# A minibinder against an SgcJ/EcaC family oxidoreductase

The target was an SgcJ/EcaC family oxidoreductase from Pseudomonadota.

Target sequence: MSTPHEDEQAIQTLIAQWARAVSAGDLDGILACYAEDVEAYDAIGRLRFQGLEAYGAHWRECMAYCNNGMVFDVHEPRVRVDGDLAVSYFPVRCGGENDKGKEQVGWMRMSSAYQRLNGQWKIVHEHSSVPFDPMTLKIMEDAAP

Starting binder sequence: FIDDEEYAFVDPANTELQRLIADPKSKATPESVFEVRRNLIAYGITGHEKFLDEAIAILERVR

Folding the sequences together gives this model.
Amino acid sequence: MSTPHEDEQAIQTLIAQWARAVSAGDLDGILACYAEDVEAYDAIGRLRFQGLEAYGAHWRECMAYCNNGMVFDVHEPRVRVDGDLAVSYFPVRCGGENDKGKEQVGWMRMSSAYQRLNGQWKIVHEHSSVPFDPMTLKIMEDAAP
Amino acid sequence: FIDDEEYAFVDPANTELQRLIADPKSKATPESVFEVRRNLIAYGITGHEKFLDEAIAILERVR
């Protein structure tokens, strides 16, 4: 039986592992963090992605926007655990270089839900978004956290 | 994520969209309006010109 503190550390470790995989462009490493039936709401693309096949294809497309892997810096993730369920929420600095070498990086925010499955924590739901001005369509970016 | 230089391409497209919404002769539909907005926001996030190009193409079709 793990304690809530041990569970929180496991979630923090999973987040760090996931972020390293994203930064490295390691698709297999990214997908290993998700439950097979993950449901995801990304800031771009479709209304939702259901399952690893759909979400893996989406991740591959997103990584193709960057030449040298992704900038993907998770900022001070908050984690709350209750039994076999957990949530996290944090801003993330993400983006990369376009094909002209211009750095195009900004801040998003993410919320994720986790479930302990067969003794391992997996991401079962992930939601990311950006704020924008509905009149101008400009991304509204707060000062860095 | 694009900067002010690249938003100079978004502003005219958004202005044209608003004009077409108000124009009774245009072929703009709720669906086409949504698609233009989606592509312009995606351009803002990714910086990939394909999204700007698609938004412009939709605007030309509904003009």

Every structure and outcome here was computed, and none comes from a binding experiment.

## The binder's amino terminus and first helix

Round 1 changed the binder's phenylalanine 1 to proline, leucine 40 to isoleucine and histidine 48 to methionine, and predicted affinity rose. Phe1 had covered a largely hydrophobic target patch including Val105, Met108 and Ile139, whereas proline reached only Val105. Binder positions 40 and 48 stayed against the target's Leu137 and Tyr65, respectively, and binder Asp11 gained a salt bridge to target Lys138. No single change could take the credit, and all three entered the working design.

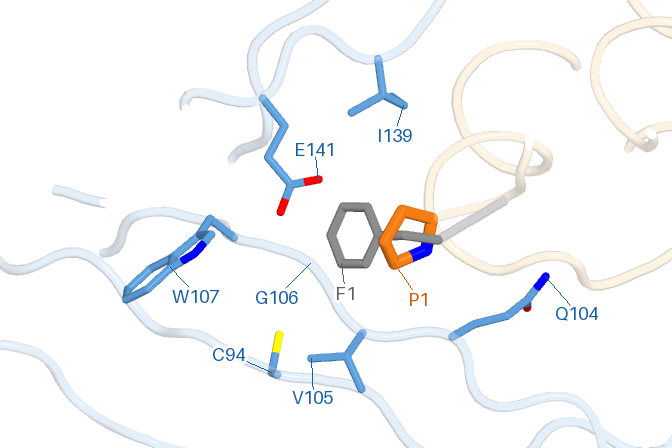
Phenylalanine 1 to proline near target Val105 and Ile139, with the old side chain gray, the new one orange and target residues blue. Only one of the repeated predictions is pictured each time, with dashes for its possible hydrogen bonds; only those that persist from model to model count as bonds in the text.

In round 2, asparagine 14 to glycine had a strongly negative predicted effect. This first-helix asparagine had hydrogen-bonded to the backbone of target Met135 and rested against target Leu137. With glycine, the complex could not be modelled reliably. Glycine offers neither side-chain contact and tends to loosen helices, and either could explain the result. Asn14 stayed.

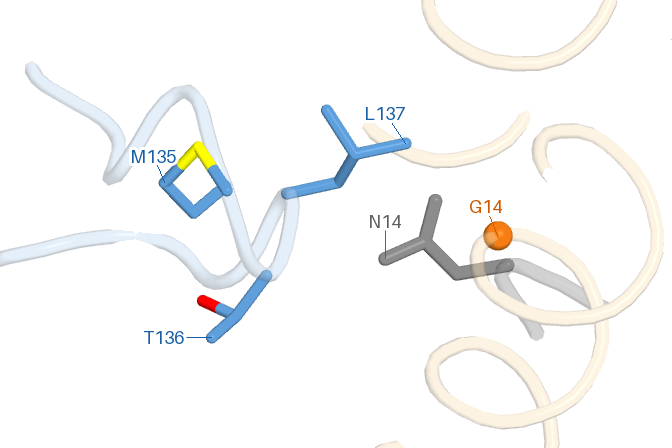
Asparagine 14 to glycine, overlaid on the earlier pose beside target Met135, Thr136 and Leu137.

Round 3 combined glutamate 6 to lysine, aspartate 11 to alanine and methionine 48 to glutamine, and was inferior by the score. Gln48 still met target Tyr65, but the hydrogen bond from position 6 to target Gln104 faded to a graze. Ala11 gave up the salt bridge to target Lys138, and binder Asp3 lost its own to target Lys102. Removing acids near these lysines plausibly hurt, and the changes were dropped.

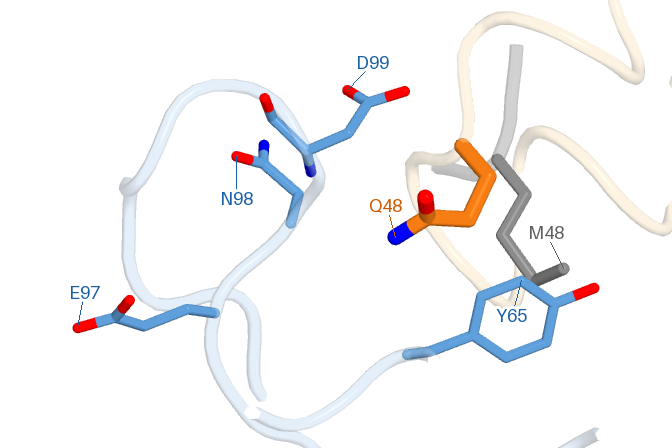
Methionine 48 to glutamine, with target Tyr65, Asn98 and Asp99.

## Around the target's Ile44 and Gln104

Predicted affinity fell sharply in round 4, with threonine 46 to aspartate. Thr46, at the end of the binder's second helix, had leaned on target Ile44, and the variant found no dependable placement. A charge is costly to bury beside a hydrocarbon side chain, which may be the reason. Threonine was retained.

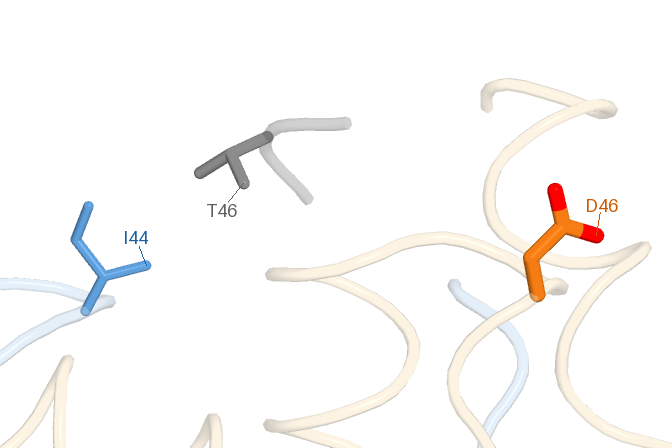
Threonine 46 to aspartate, overlaid on the earlier pose next to target Ile44.

Round 5 took glutamate 6 to tyrosine, and the predicted effect was negative. Tyrosine traded the bond to target Gln104 for hydrogen bonds to the backbone of target Leu137 and Ile139. Binder Ile2 and Glu5 found new partners, but binder Asp3 lost its salt bridge, and binder Tyr7 and Arg38 lost their bonds to the backbone of target Ile139 and Gly45. The new contacts apparently did not repay these losses, so Glu6 remained.

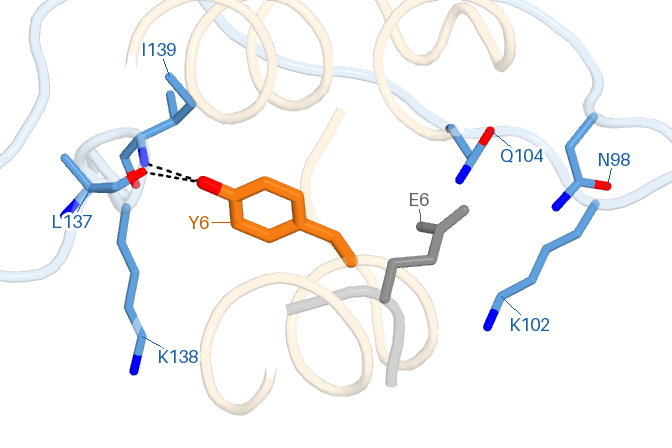
Glutamate 6 to tyrosine among target Gln104, Leu137 and Ile139.

With isoleucine 2 to threonine, glutamate 6 to arginine and aspartate 11 to arginine, round 6 was inferior by the score, and its binding geometry was uncertain. Ile2 had only brushed target Gln104, but the two acids had bonded to target Gln104 and Lys138. Arginines may have been repelled by this lysine-bearing surface. None of the changes was kept.

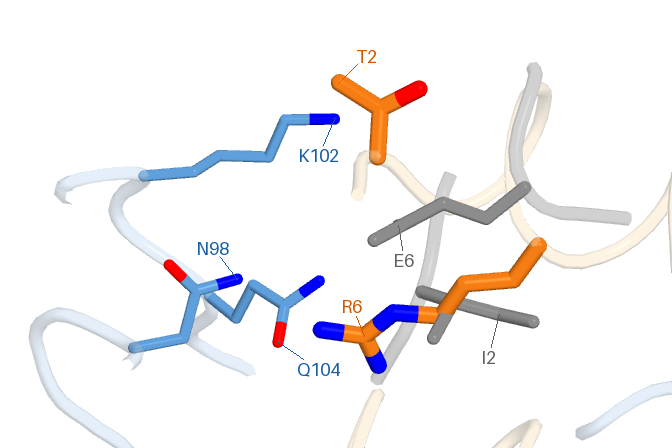
Isoleucine 2 to threonine and glutamate 6 to arginine, overlaid on the earlier pose near target Lys102 and Gln104.

Round 7 paired arginine 37 to phenylalanine with isoleucine 45 to arginine, and predicted affinity dropped steeply. In the second helix, Arg37 had lain along target Leu137, while Ile45 nestled against target Ile44 and Val130. No trustworthy complex emerged. A charge on that hydrophobic patch was a likely culprit, although the phenylalanine could have contributed. Both were discarded.

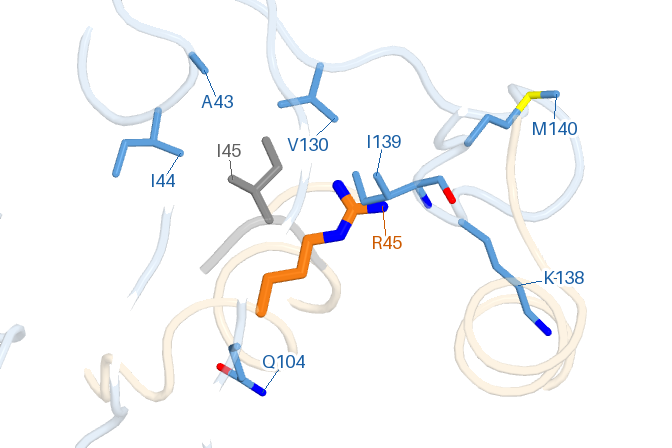
Isoleucine 45 to arginine, overlaid on the earlier pose by target Ile44, Val130 and Ile139.

For round 8, alanine 42 to glycine and glycine 47 to proline, the predicted effect was negative, with the pose left in doubt. The original residues had only skimmed target Ile44 and Gln104, respectively, so lost contacts explained little. Glycine may have weakened the second helix, or proline strained the turn after it. The working design stood.

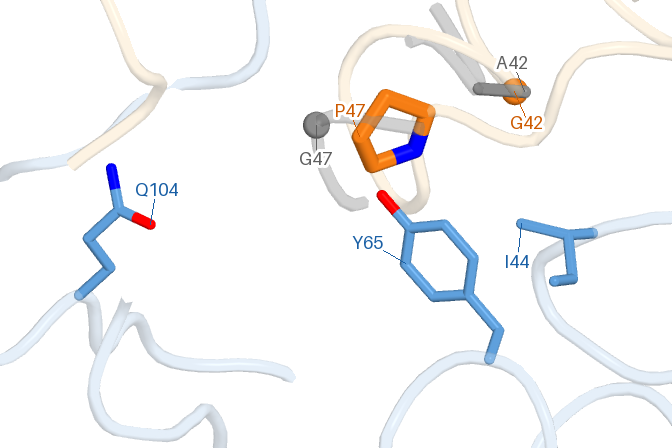
Glycine 47 to proline and alanine 42 to glycine, with target Ile44, Tyr65 and Gln104.

Round 9 brought together glutamate 6 to tyrosine, threonine 46 to arginine and glutamate 49 to glutamine. It was far inferior by the score, could not be placed with confidence, and was set aside. Glu49 had lacked a lasting target partner, and Tyr6 alone had done less harm. Suspicion therefore fell on Arg46, another charge replacing the threonine beside target Ile44.

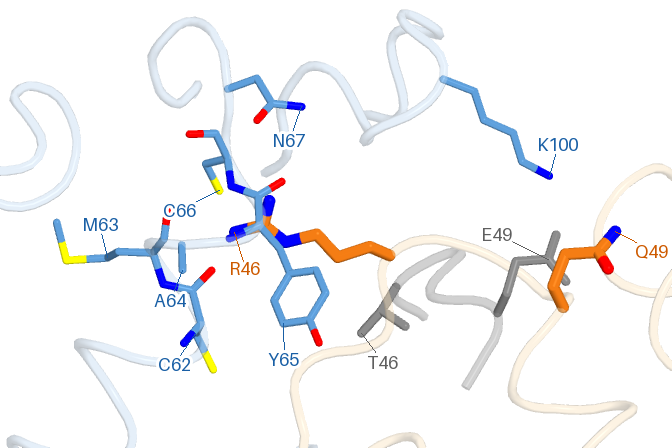
Threonine 46 to arginine and glutamate 49 to glutamine, overlaid on the earlier pose near target Tyr65 and Lys100.

Predicted affinity fell in round 10, which changed glutamate 6 to tryptophan, isoleucine 40 to leucine and methionine 48 to leucine. The leucines preserved the contacts with target Leu137 and Tyr65. Tryptophan lay against target Lys138 instead of bonding to target Gln104, and binder Pro1 left target Val105. The result fitted a preference for glutamate at position 6 without isolating it, and nothing was carried forward.

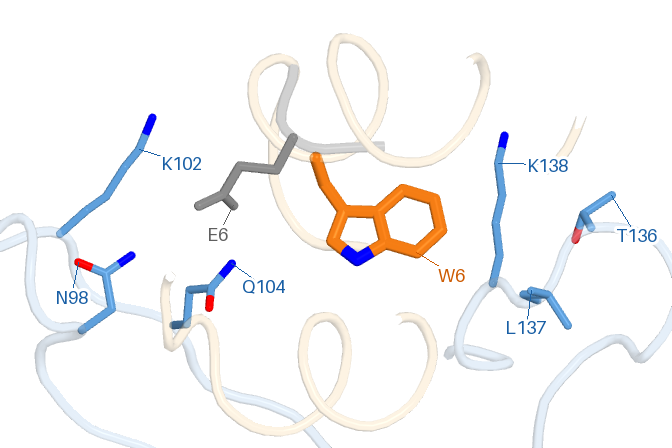
Glutamate 6 to tryptophan, with target Lys102, Gln104 and Lys138.

## The turn into the binder's third helix

Round 11, isoleucine 2 to valine with glutamate 49 to tyrosine, left predicted affinity essentially unchanged. Valine, like isoleucine, just grazed target Gln104. Tyr49 rested on target Lys100 and bonded through its backbone to target Asp99. Binder Gly47 gained a backbone hydrogen bond to target Asn98, and binder Met48 reached both Asn98 and Asp99. The contacts did not explain the lack of gain, and the pair was not adopted.

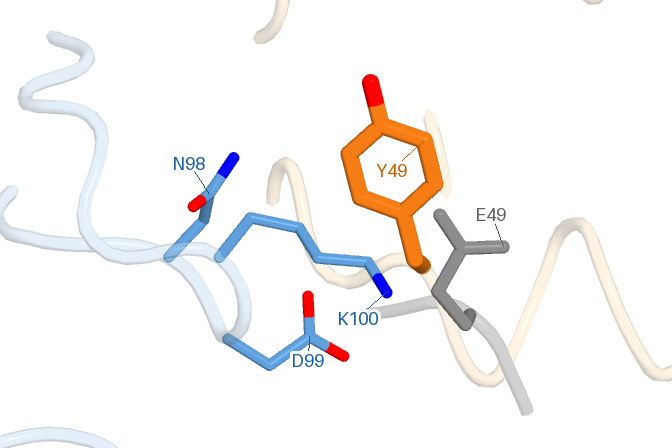
Glutamate 49 to tyrosine beside target Asn98, Asp99 and Lys100.

Round 12 tried isoleucine 2 to leucine with glutamate 49 to serine, and proved superior by the score. Leu2 remained marginal, and binder Pro1 slipped off target Val105. The new contacts of binder Gly47 and Met48 appeared again, but Ser49 bonded to target Asp99 through both backbone and side chain. A small hydroxyl donor suits a carboxylate that glutamate would repel, making serine the likelier, though unproven, contributor. Both changes joined the working design.

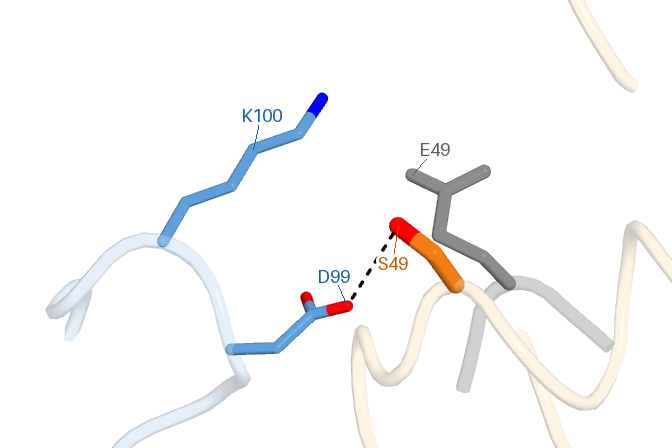
Glutamate 49 to serine beside target Asp99 and Lys100.

The predicted effect of round 13, isoleucine 41 to valine, glycine 47 to phenylalanine and methionine 48 to proline, was strongly negative. Ile41 had touched target Phe132, while Gly47 and Met48 held the binder's turn against target Tyr65, Asn98 and Asp99. No credible pose remained, perhaps because a bulky ring and a rigid proline distorted that turn. The set was rejected.

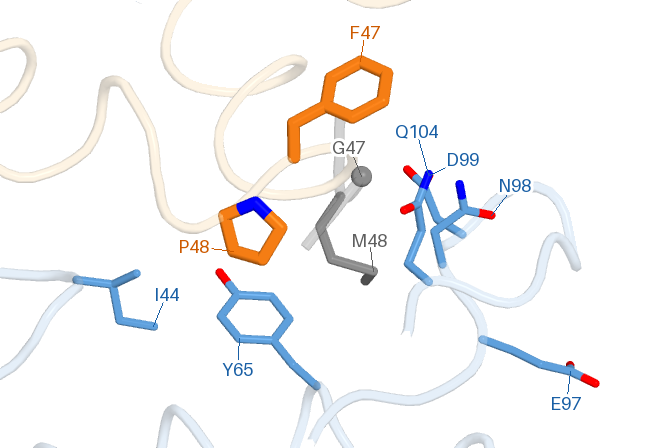
Methionine 48 to proline and glycine 47 to phenylalanine, overlaid on the earlier pose near target Tyr65, Asn98 and Asp99.

Round 14 changed aspartate 11 to isoleucine, serine 49 to lysine and phenylalanine 51 to leucine, and predicted affinity plunged, leaving the pose unresolved. The changes removed the acid paired with target Lys138 and the hydroxyl bonded to target Asp99. Phe51 had scarcely met target Ile44, though it may have supported the binder's fold. Blame could not be apportioned, and all three were dropped.

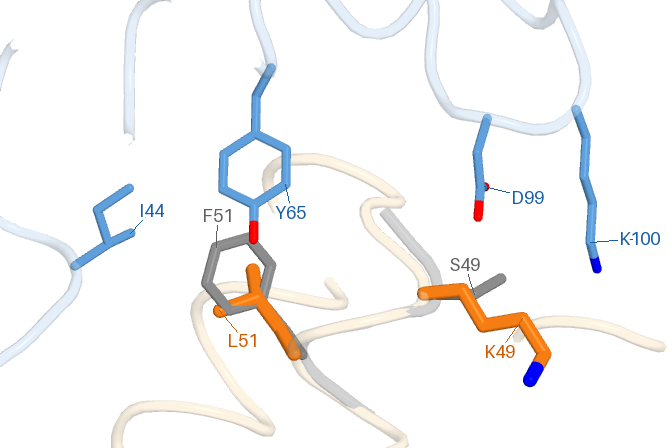
Serine 49 to lysine and phenylalanine 51 to leucine, overlaid on the earlier pose with target Ile44, Asp99 and Lys100.

## Around the target's Phe132, Leu137 and Gly45

Aspartate 11 to leucine and isoleucine 41 to leucine made round 15 inferior by the score. Leu41 kept target Phe132 and added target Leu137, while Leu11 exchanged the salt bridge to target Lys138 for contact with target Thr136. The extra nonpolar contact seemingly did not make up for the charge pair, and neither leucine was kept.

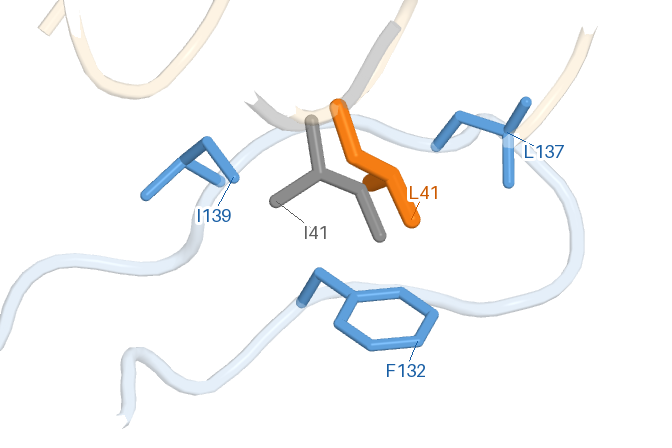
Isoleucine 41 to leucine, with target Phe132, Leu137 and Ile139.

In round 16, isoleucine 41 to tryptophan, glycine 47 to tyrosine and methionine 48 to phenylalanine had a heavily negative predicted effect. Three aromatic side chains replaced smaller residues that had fitted against target Phe132, Asn98 and Tyr65. Crowding may explain why no reliable complex was obtained. The working design was unaltered.

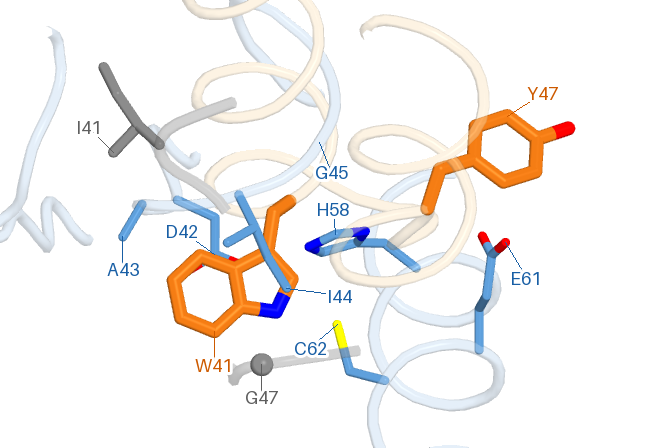
Glycine 47 to tyrosine and isoleucine 41 to tryptophan, overlaid on the earlier pose near target Ile44, Gly45 and Glu61.

Round 17 changed only arginine 37 to lysine, and predicted affinity rose. Both side chains lay against target Leu137, so the contacts did not account for the gain. Lysine keeps the charge and hydrocarbon stem with a smaller tip, which may have fitted more easily. It entered the working design.

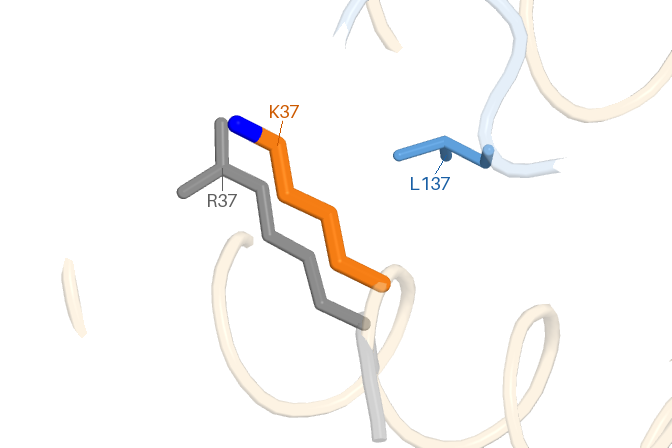
Arginine 37 to lysine against target Leu137.

Round 18, arginine 38 to phenylalanine with glycine 47 to arginine, was markedly inferior by the score and yielded no convincing pose. Phenylalanine could not reproduce Arg38's hydrogen bond to the backbone of target Gly45, and arginine may have disturbed the turn where Gly47 bonded to target Asn98. Both were discarded.

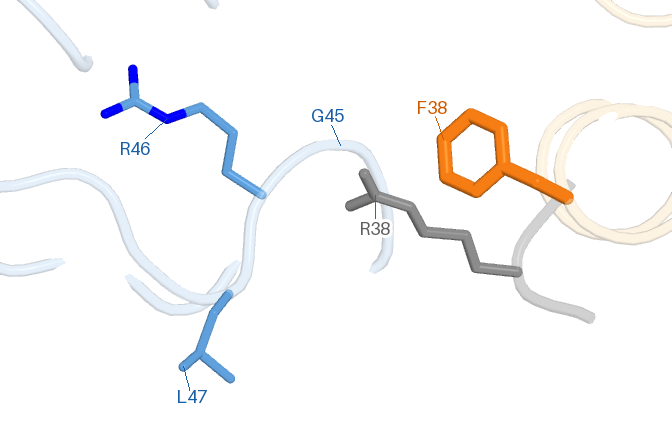
Arginine 38 to phenylalanine, overlaid on the earlier pose beside target Gly45, Arg46 and Leu47.

## The whole interface

The best design came from round 17, carrying Pro1, Leu2, Lys37, Ile40, Met48 and Ser49. It was far superior to the start by the score, and its interface was predicted with confidence.

Final binder sequence: PLDDEEYAFVDPANTELQRLIADPKSKATPESVFEVKRNIIAYGITGMSKFLDEAIAILERVR

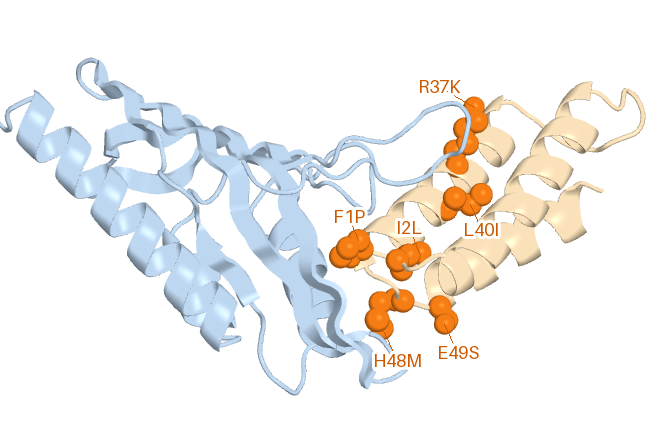
The final complex, with the target pale blue, the binder pale orange and side chains that differ from the start as orange spheres.

The predictions favored a hydrophobic center, with binder Ile40, Ile41, Ala42 and Ile45 covering target Leu137, Phe132, Ile44, Val130 and Ile139, and lysine rather than arginine at binder position 37. Around it, they favored acids at binder positions 3, 6 and 11, facing target Lys102, Gln104 and Lys138, while binder Tyr7, Asn14 and Arg38 hydrogen-bonded to the target's backbone. The binder's turn did best with Gly47, Met48 and a small hydroxyl at 49 against target Tyr65, Asn98 and Asp99, followed by binder Lys50 paired with target Glu61.

Single changes argued against glycine at binder position 14, aspartate at 46 and tyrosine at 6. On the weaker evidence of combined changes, the predictions also disfavored removing the acid at 11, placing arginine at 45 or 46, and putting proline or a bulky residue in place of Gly47.